Our starting design is a 65-residue minibinder whose four helices and connecting loops sit against a helical surface of an AraC family transcriptional regulator from Bradyrhizobium.

The target: MSRMSRIFSMETGLILKAWRQRARIAFAIDQLSVGRSISRVAADVGFSSVAAFSFAFRQLMKIPPTAFLHYLPKRVVSSVGECDSTP

The starting binder: PSHEDMRLLDRFIFSEPLRRRPRARRLIRALAHSDEDDRATQLRLIRELVEIAREQAAAEAAANQ

Predicted complex (target, then binder):
């Protein structure tokens, strides 16, 4: 990288890193909303642990992912596939 | 993207109206899984998301008129 590109990249890189993290959490919200488990979602978006995912989620959403699940509407479809009795 | 564009995206990126849009969902997924070093791709994805956020803000403003 050139000297000028490096300076520009540092400021842009901080903005991009922050927005990549926001996208990871936004994608996680979408996956939780369709019934994927917290641990599976954390792994899919690239967090090393559920704890790391929960921390990042709470930083952006102001509530942990478990509390967020309480706010999700209960739809006619099963969220984890074990709520229903018949196939 | 300007500061105001990024504030607009911040308003919508976690919101259900943006997530209902199939293109926005694909862009969010692509950005979430993007290479940390591929700044050009990240910038392109963010710009497209900002455009969708602008469309959503305009639609909500029109509905409130």
């Amino acid at each position: 990288m050139s000297r000028m590109s490096r300076i520009f990249s540092m400021e842009t890189g901080l903005i991009l890193k922050a927005w990549r993290q926001r996208a990871r959490i936004a994608f996680a919200i979408d996956q939780l909303s369709v019934g994927r488990s917290i641990s599976r979602v954390a792994a899919d978006v690239g967090f090393s642990s559920v704890a790391a995912f929960s921390f990042a989620f709470r930083q952006l959403m102001k509530i942990p992912p478990t509390a967020f699940l309480h706010y999700l509407p209960k739809r006619v479809v099963s969220s984890v596939g074990e709520c229903d009795s018949t196939p | 993207p300007s500061h105001e564009d990024m504030r607009l995206l911040d308003r919508f990126i976690f919101s259900e109206p943006l997530r209902r849009r199939p293109r926005a969902r694909r862009l969010i997924r692509a950005l979430a899984h993007s290479d940390e070093d591929d700044r050009a791709t990240q910038l392109r994805l963010i710009r497209e998301l900002v455009e969708i956020a602008r469309e959503q803000a305009a639609a909500e403003a029109a509905a409130n008129q």

Every structure and outcome here is a model's prediction, untested by experiment.

The binder's first helix rests on target Trp19, and the following loop sets Phe14 against a largely hydrophobic patch. Helix 3 crosses target Ala23 and Phe27, while helix 4 covers target Leu16. Throughout, mutations are in the binder, the partners they touch belong to the target, and the parent is the best design so far.

We begin with Arg19Asp+Arg25Tyr+Leu31Phe. Arg19, in helix 2, touches Ile29; in helix 3, Arg25 forms a salt bridge with Asp30, and Leu31 meets Arg20 and Ala23. Predicted affinity is severely compromised. Tyr25 finds Phe27 and Phe31 adds Leu16 and Trp19, but Asp19 sits near Asp30. Charge repulsion may contribute, though we cannot separate the three mutations.

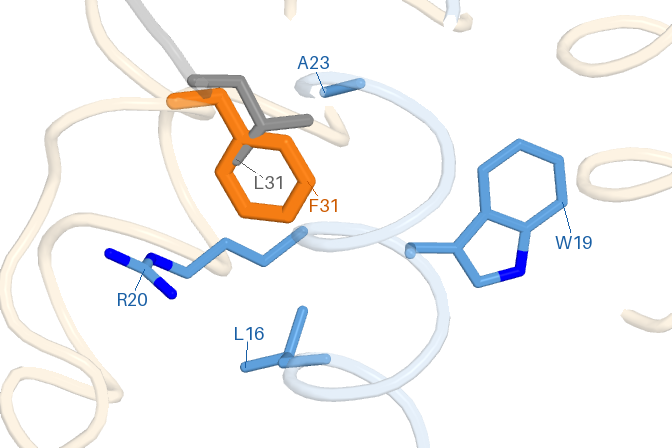
Leu31Phe, with the old side chain gray, the new one orange, and target Leu16, Trp19, Arg20 and Ala23 blue. In every panel, a dashed line is a polar contact in that particular model; the text counts only contacts that most of the models share.

Now consider Ile13Thr+Phe14Met, in the first loop. Ile13 touches Trp19 and Arg22, while Phe14 spans Arg22, Ile25, Ala26, Ile29, Leu60 and Met61. Given these mutations, the binder is expected to bind worse. Thr13 keeps Trp19 and hydrogen-bonds to Arg22, but Met14 reaches only Arg22, probably leaving the hydrophobic patch poorly covered.

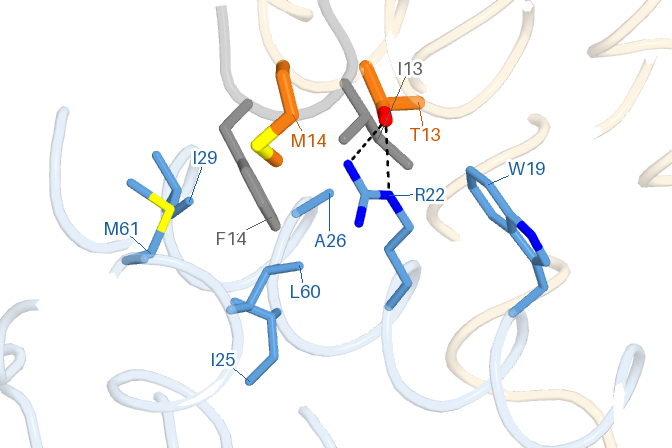
Ile13Thr+Phe14Met beside target Trp19, Arg22, Ile29 and Leu60.

Gln42Glu+Leu43Ser changes two helix 4 residues that lie on Leu16. The computed outcome is a loss of binding. Glu42 pairs with Arg20, but Ser43 only grazes Leu16, and binder Arg39 leaves it too. The new salt bridge apparently cannot repay the lost packing.

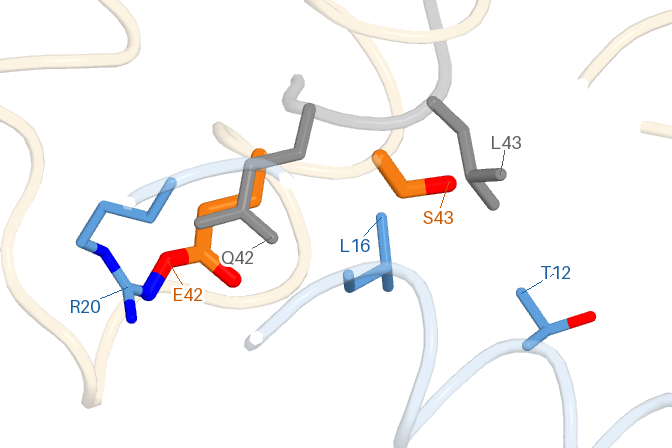
Gln42Glu+Leu43Ser with target Thr12, Leu16 and Arg20.

Phe14Leu+Arg25Ala+Leu43Ile alters the ring on the hydrophobic patch, the bridge to Asp30 and a contact with Leu16. Versus the parent, it is predicted to bind far worse. Ile43 still meets Leu16, but Leu14 retains only Leu60, Ala25 has no stable partner, and binder Ile28 loses Ala26 and Phe27. The smaller side chains plausibly loosen this whole region.

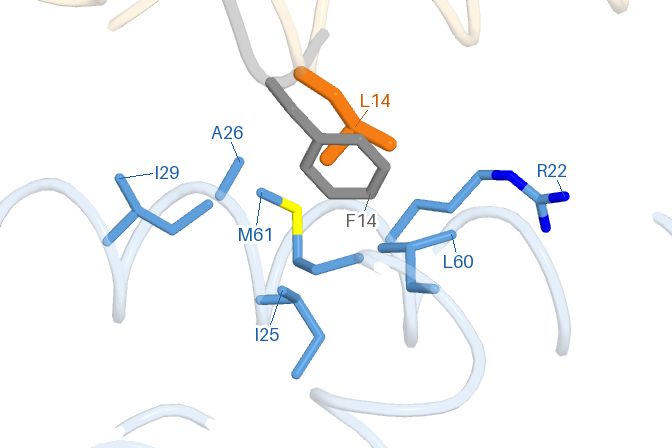
Phe14Leu against target Ile25, Ile29, Leu60 and Met61.

Next we evaluate Leu31Ser+Glu36Asp. Leu31 lies against Arg20 and Ala23, and loop residue Glu36 just brushes Lys17 and Arg20. This variant is modelled to bind more weakly than the parent. Asp36 gains a salt bridge to Arg20, while Ser31 touches only Trp19, suggesting that a small polar group underfills this spot.

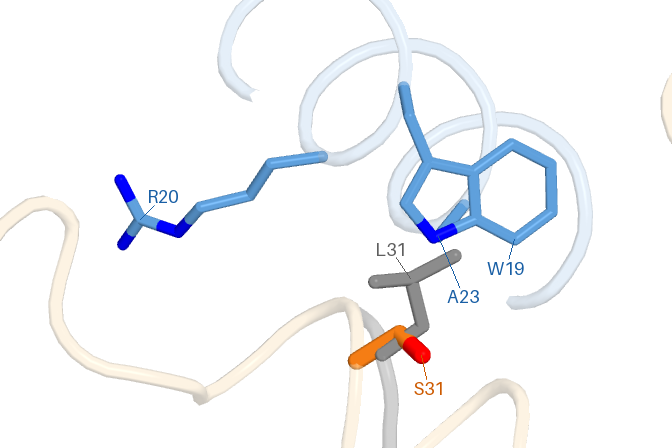
Leu31Ser near target Trp19, Arg20 and Ala23.

In Glu16Gln+Ala32Tyr, the helix 2 glutamate has no lasting contact, while the helix 3 alanine sits against Ala23 and Arg24. Predicted affinity falls sharply. Gln16 stays unengaged; Tyr32 adds Phe27 and Val45, but binder Ile13, Arg19 and Ile28 each lose a partner. The bulky ring may shift the binder where alanine allows a close approach.

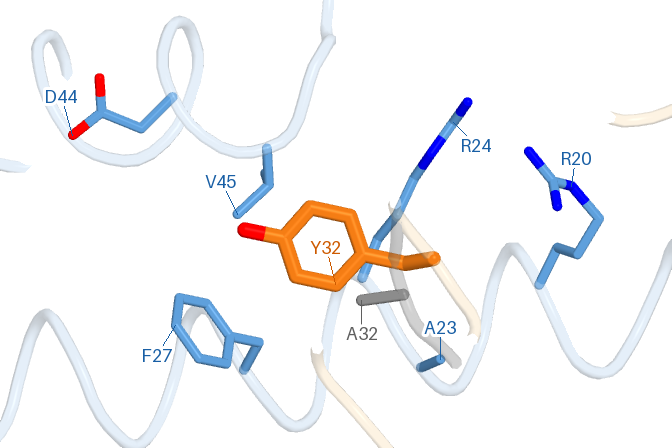
Ala32Tyr among target Ala23, Arg24, Phe27 and Val45.

Glu16Lys+Ser34His+Arg39Gly involves that same glutamate, a loop serine whose backbone hydrogen-bonds to Arg20, and a helix 4 arginine resting on Leu16. With these mutations, we have a prediction of weaker binding. Lys16 remains free and His34 preserves the backbone bond, but Gly39 hardly reaches Leu16. Glycine may cost both packing and helix stability.

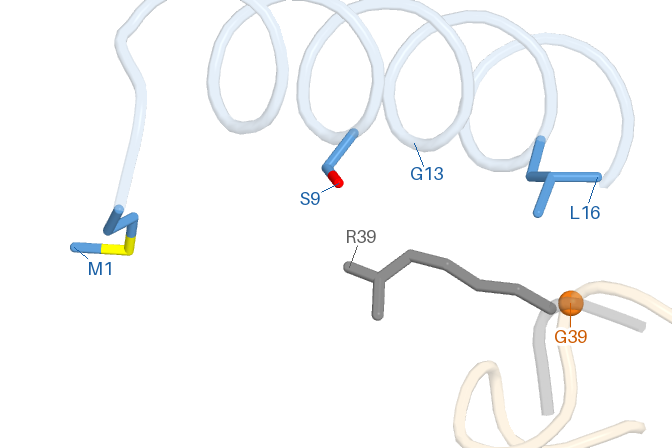
Arg39Gly facing target Ser9, Gly13 and Leu16.

Ile13Phe+Ile28Leu replaces one isoleucine on Trp19 and Arg22 and another, in helix 3, on Ala23, Ala26 and Phe27. The modelled result is a loss of binding. Phe13 extends to Ala23 and Ala26, while Leu28 gives up Phe27. Perhaps the two new side chains compete for the same surface.

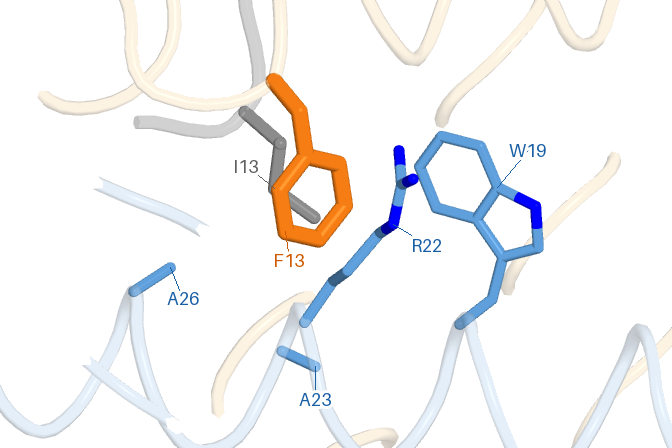
Ile13Phe with target Trp19, Arg22, Ala23 and Ala26.

Ile13Ser+Arg25Ile again changes the residue on Trp19 and Arg22, along with the partner of Asp30. Compared with the parent, it is computed to bind much worse. Neither replacement holds a contact, and binder Phe14 moves from Ile25, Ile29 and Leu60 toward Trp19 and Ala23. Ile13 may therefore help position its neighbour.

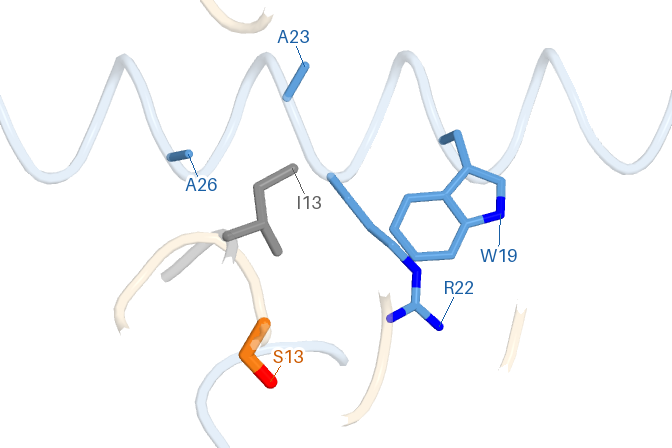
Ile13Ser beside target Trp19, Arg22, Ala23 and Ala26.

We turn to Glu16Pro+Gln42Arg, where Glu16 has no regular partner and Gln42 touches Leu16. This variant is predicted to bind more weakly than the parent. Arg42 keeps Leu16, hydrogen-bonds to its backbone and reaches Arg20, so the contacts do not explain the loss. Pro16, still unengaged, might strain helix 2.

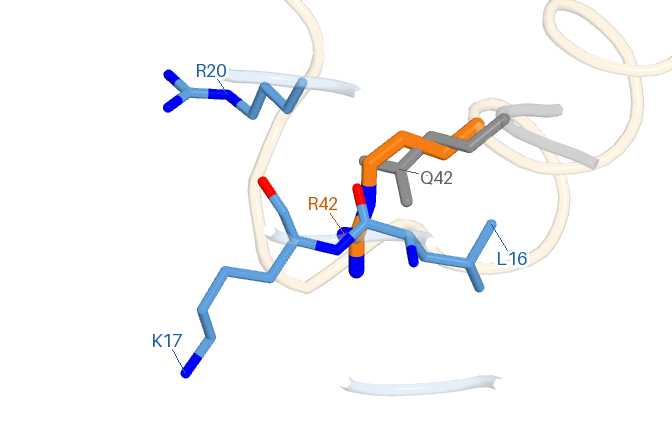
Gln42Arg near target Leu16, Lys17 and Arg20.

Met6Ile+Phe14Thr+Leu31Ile changes a helix 1 contact with Trp19, the ring on the patch, and the leucine on Arg20 and Ala23. Computed affinity is heavily compromised. Ile6 adds Ile15, but Thr14 keeps only Leu60 and Met61, and Ile31 only Ala23. Reduced coverage at those two positions is the likely cause.

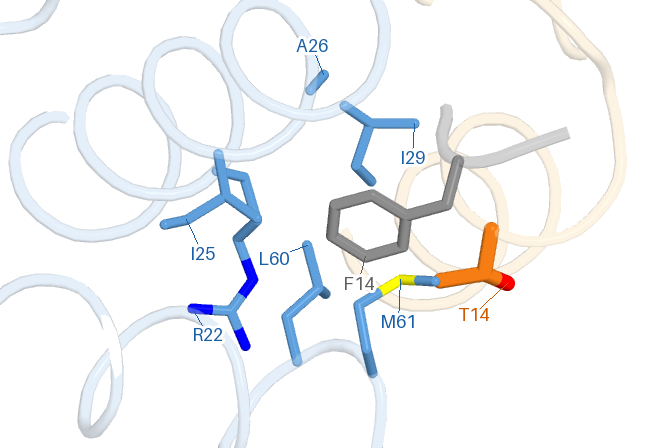
Phe14Thr against target Ile25, Ile29, Leu60 and Met61.

Phe14Ile+His33Gly+Arg39Glu replaces that ring, a helix 3 histidine that touches Phe27 and hydrogen-bonds to the Asp44 backbone, and the arginine on Leu16. So modified, the binder is expected to bind worse. Glu39 holds Leu16, but Ile14 loses Arg22 and Ile25, and Gly33 disengages. Either missing ring could account for the decline.

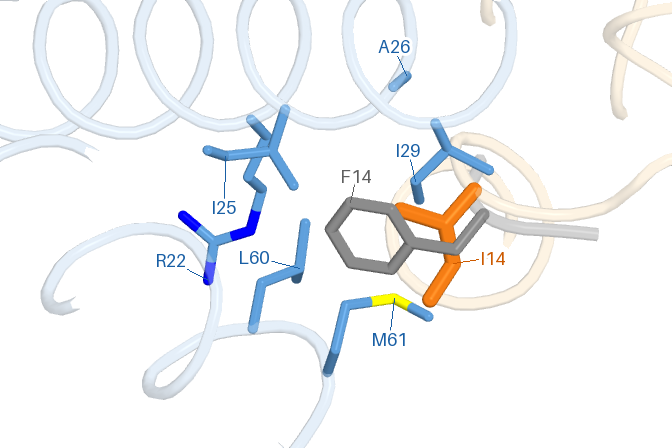
Phe14Ile with target Arg22, Ile25, Ile29 and Leu60.

In Arg25Met+Leu31Phe+Arg39His, the original residues meet Asp30, the Arg20 and Ala23 surface, and Leu16, respectively. The predicted outcome is a gain in binding, and this variant becomes the parent. Met25 lies along Phe27 and Asp30, Phe31 adds Trp19, His39 keeps Leu16, and binder Glu36 forms a salt bridge with Arg20. Broader packing seems to outweigh the lost bridge to Asp30. Recall that Leu31Phe also appears in our first variant, so it guarantees nothing alone.

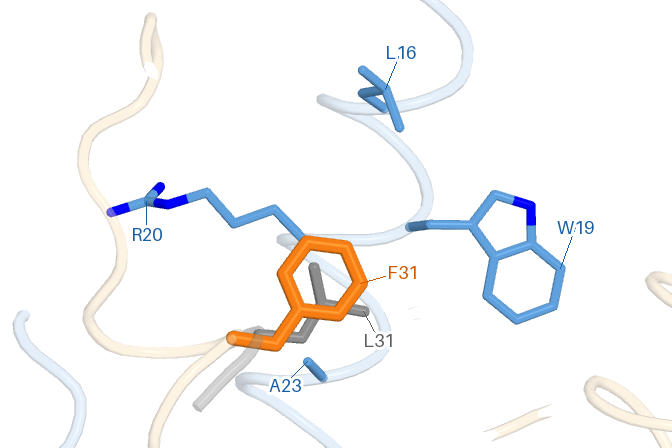
Leu31Phe among target Leu16, Trp19, Arg20 and Ala23.

From this parent comes Phe14Trp+Arg19Glu. Phe14 covers its patch, and Arg19 now touches Ile29 and Asp30. Against the parent, modelled binding is far worse. Trp14 keeps the patch except Arg22, while binder Ile28 loses Ala26 and Phe27. Glu19 gains a salt bridge to Arg75 and a backbone hydrogen bond to Asp30, but brings negative charge near that aspartate. Repulsion, an oversized ring or both may be responsible.

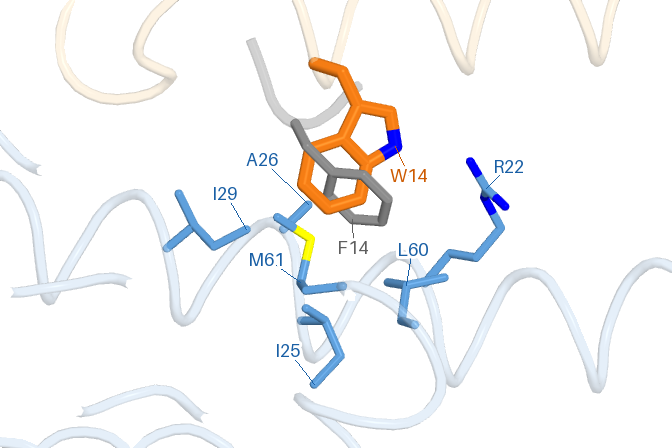
Phe14Trp beside target Arg22, Ile29, Leu60 and Met61.

Now we evaluate Ile28Phe+Ala32Glu+Ile46Lys. Ile28 and Ala32 flank Ala23, and Ile46, in helix 4, touches Trp19. This variant is predicted to bind far more weakly than the parent. Its placement on the target is too uncertain for us to read contacts, but added bulk and charge plausibly disrupt a closely fitted, nonpolar interface.

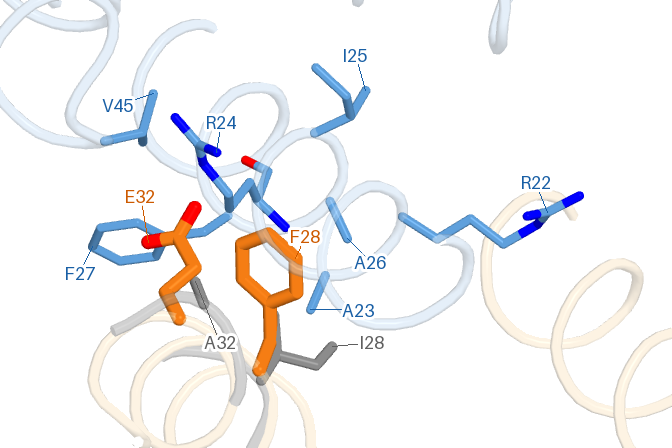
Ile28Phe+Ala32Glu laid onto the parent's pose, with target Ala23, Arg24, Ala26 and Phe27.

Phe31Val+Ser34Asp changes the ring against Trp19, Arg20 and Ala23, and the serine bonded to Arg20. Predicted affinity is greatly reduced. Asp34 preserves the backbone hydrogen bond, but Val31 reaches only Ala23, and binder Glu36 loses its salt bridge. Valine is probably too short here, echoing isoleucine.

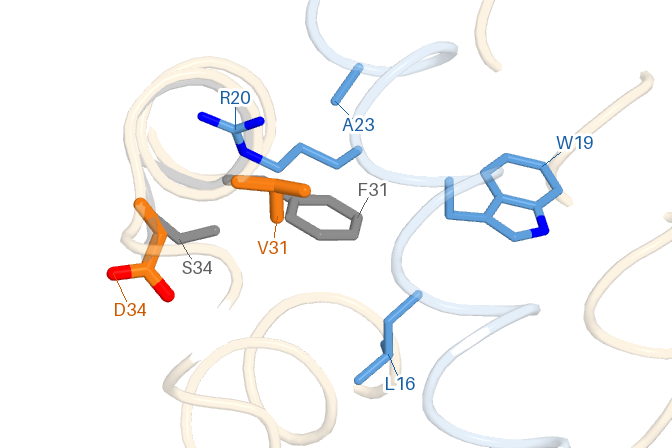
Phe31Val+Ser34Asp near target Leu16, Trp19, Arg20 and Ala23.

Leu43Met+Ile46Phe replaces helix 4 residues on Leu16 and Trp19, respectively. Given this pair, the binder is expected to bind better, and both mutations are kept. Each retains its partner, binder Pro1 picks up Ile15, and binder Glu36 loses its bridge to Arg20. Flexible methionine and an aromatic ring may fit the same surfaces more snugly, though neither can be credited alone.

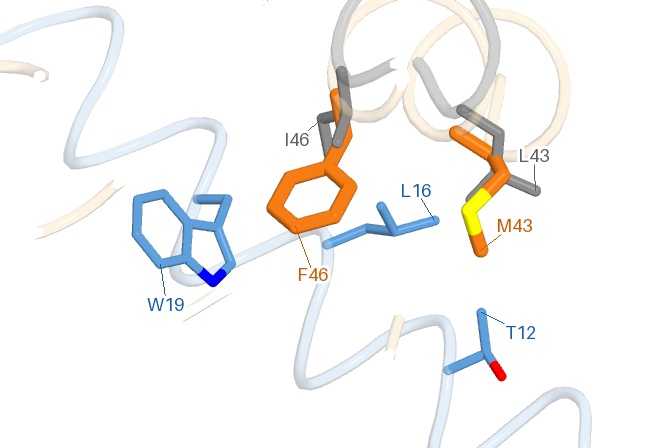
Leu43Met+Ile46Phe with target Thr12, Leu16 and Trp19.

The best design overall thus carries Arg25Met+Leu31Phe+Arg39His+Leu43Met+Ile46Phe. It is predicted to bind far better than the start, with a confidently modelled interface.

Its sequence: PSHEDMRLLDRFIFSEPLRRRPRAMRLIRAFAHSDEDDHATQMRLFRELVEIAREQAAAEAAANQ

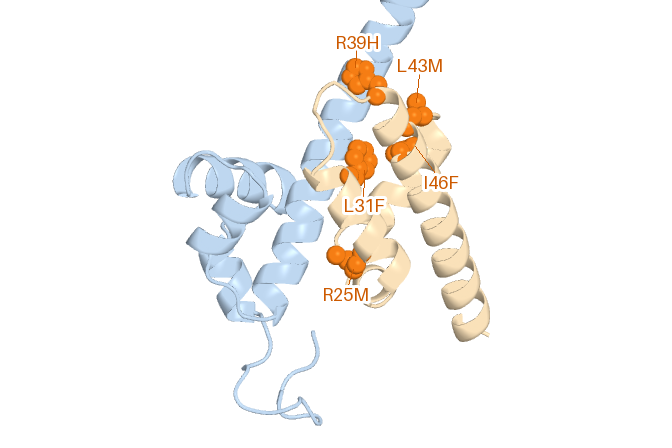
The whole final complex, target pale blue and binder pale orange, with side chains that differ from the start as orange spheres.

So what does this target want? The predictions favor well-fitted hydrophobic packing. At binder position 14, that means phenylalanine on the patch around target Ile25, Ile29, Leu60 and Met61; every variant replacing it fares worse, though always alongside other mutations. They favor surrounding target Trp19 with binder Met6, Leu9, Ile13, Phe31 and Phe46, keeping Ile28 and a small Ala32 against target Ala23, and laying Met25 and His33 on target Phe27. Binder His39, Gln42 and Met43 cover target Leu16, while Asp10 and the Ser34 backbone supply polar links to target Arg22 and Arg20.

With the same caution about combined mutations, the predictions argue against acids at binder position 19 near target Asp30, small or beta-branched residues at 31, bulk or charge at 32, and glycine or proline in the helices. Above all, they favor preserving packing over trading it for a salt bridge.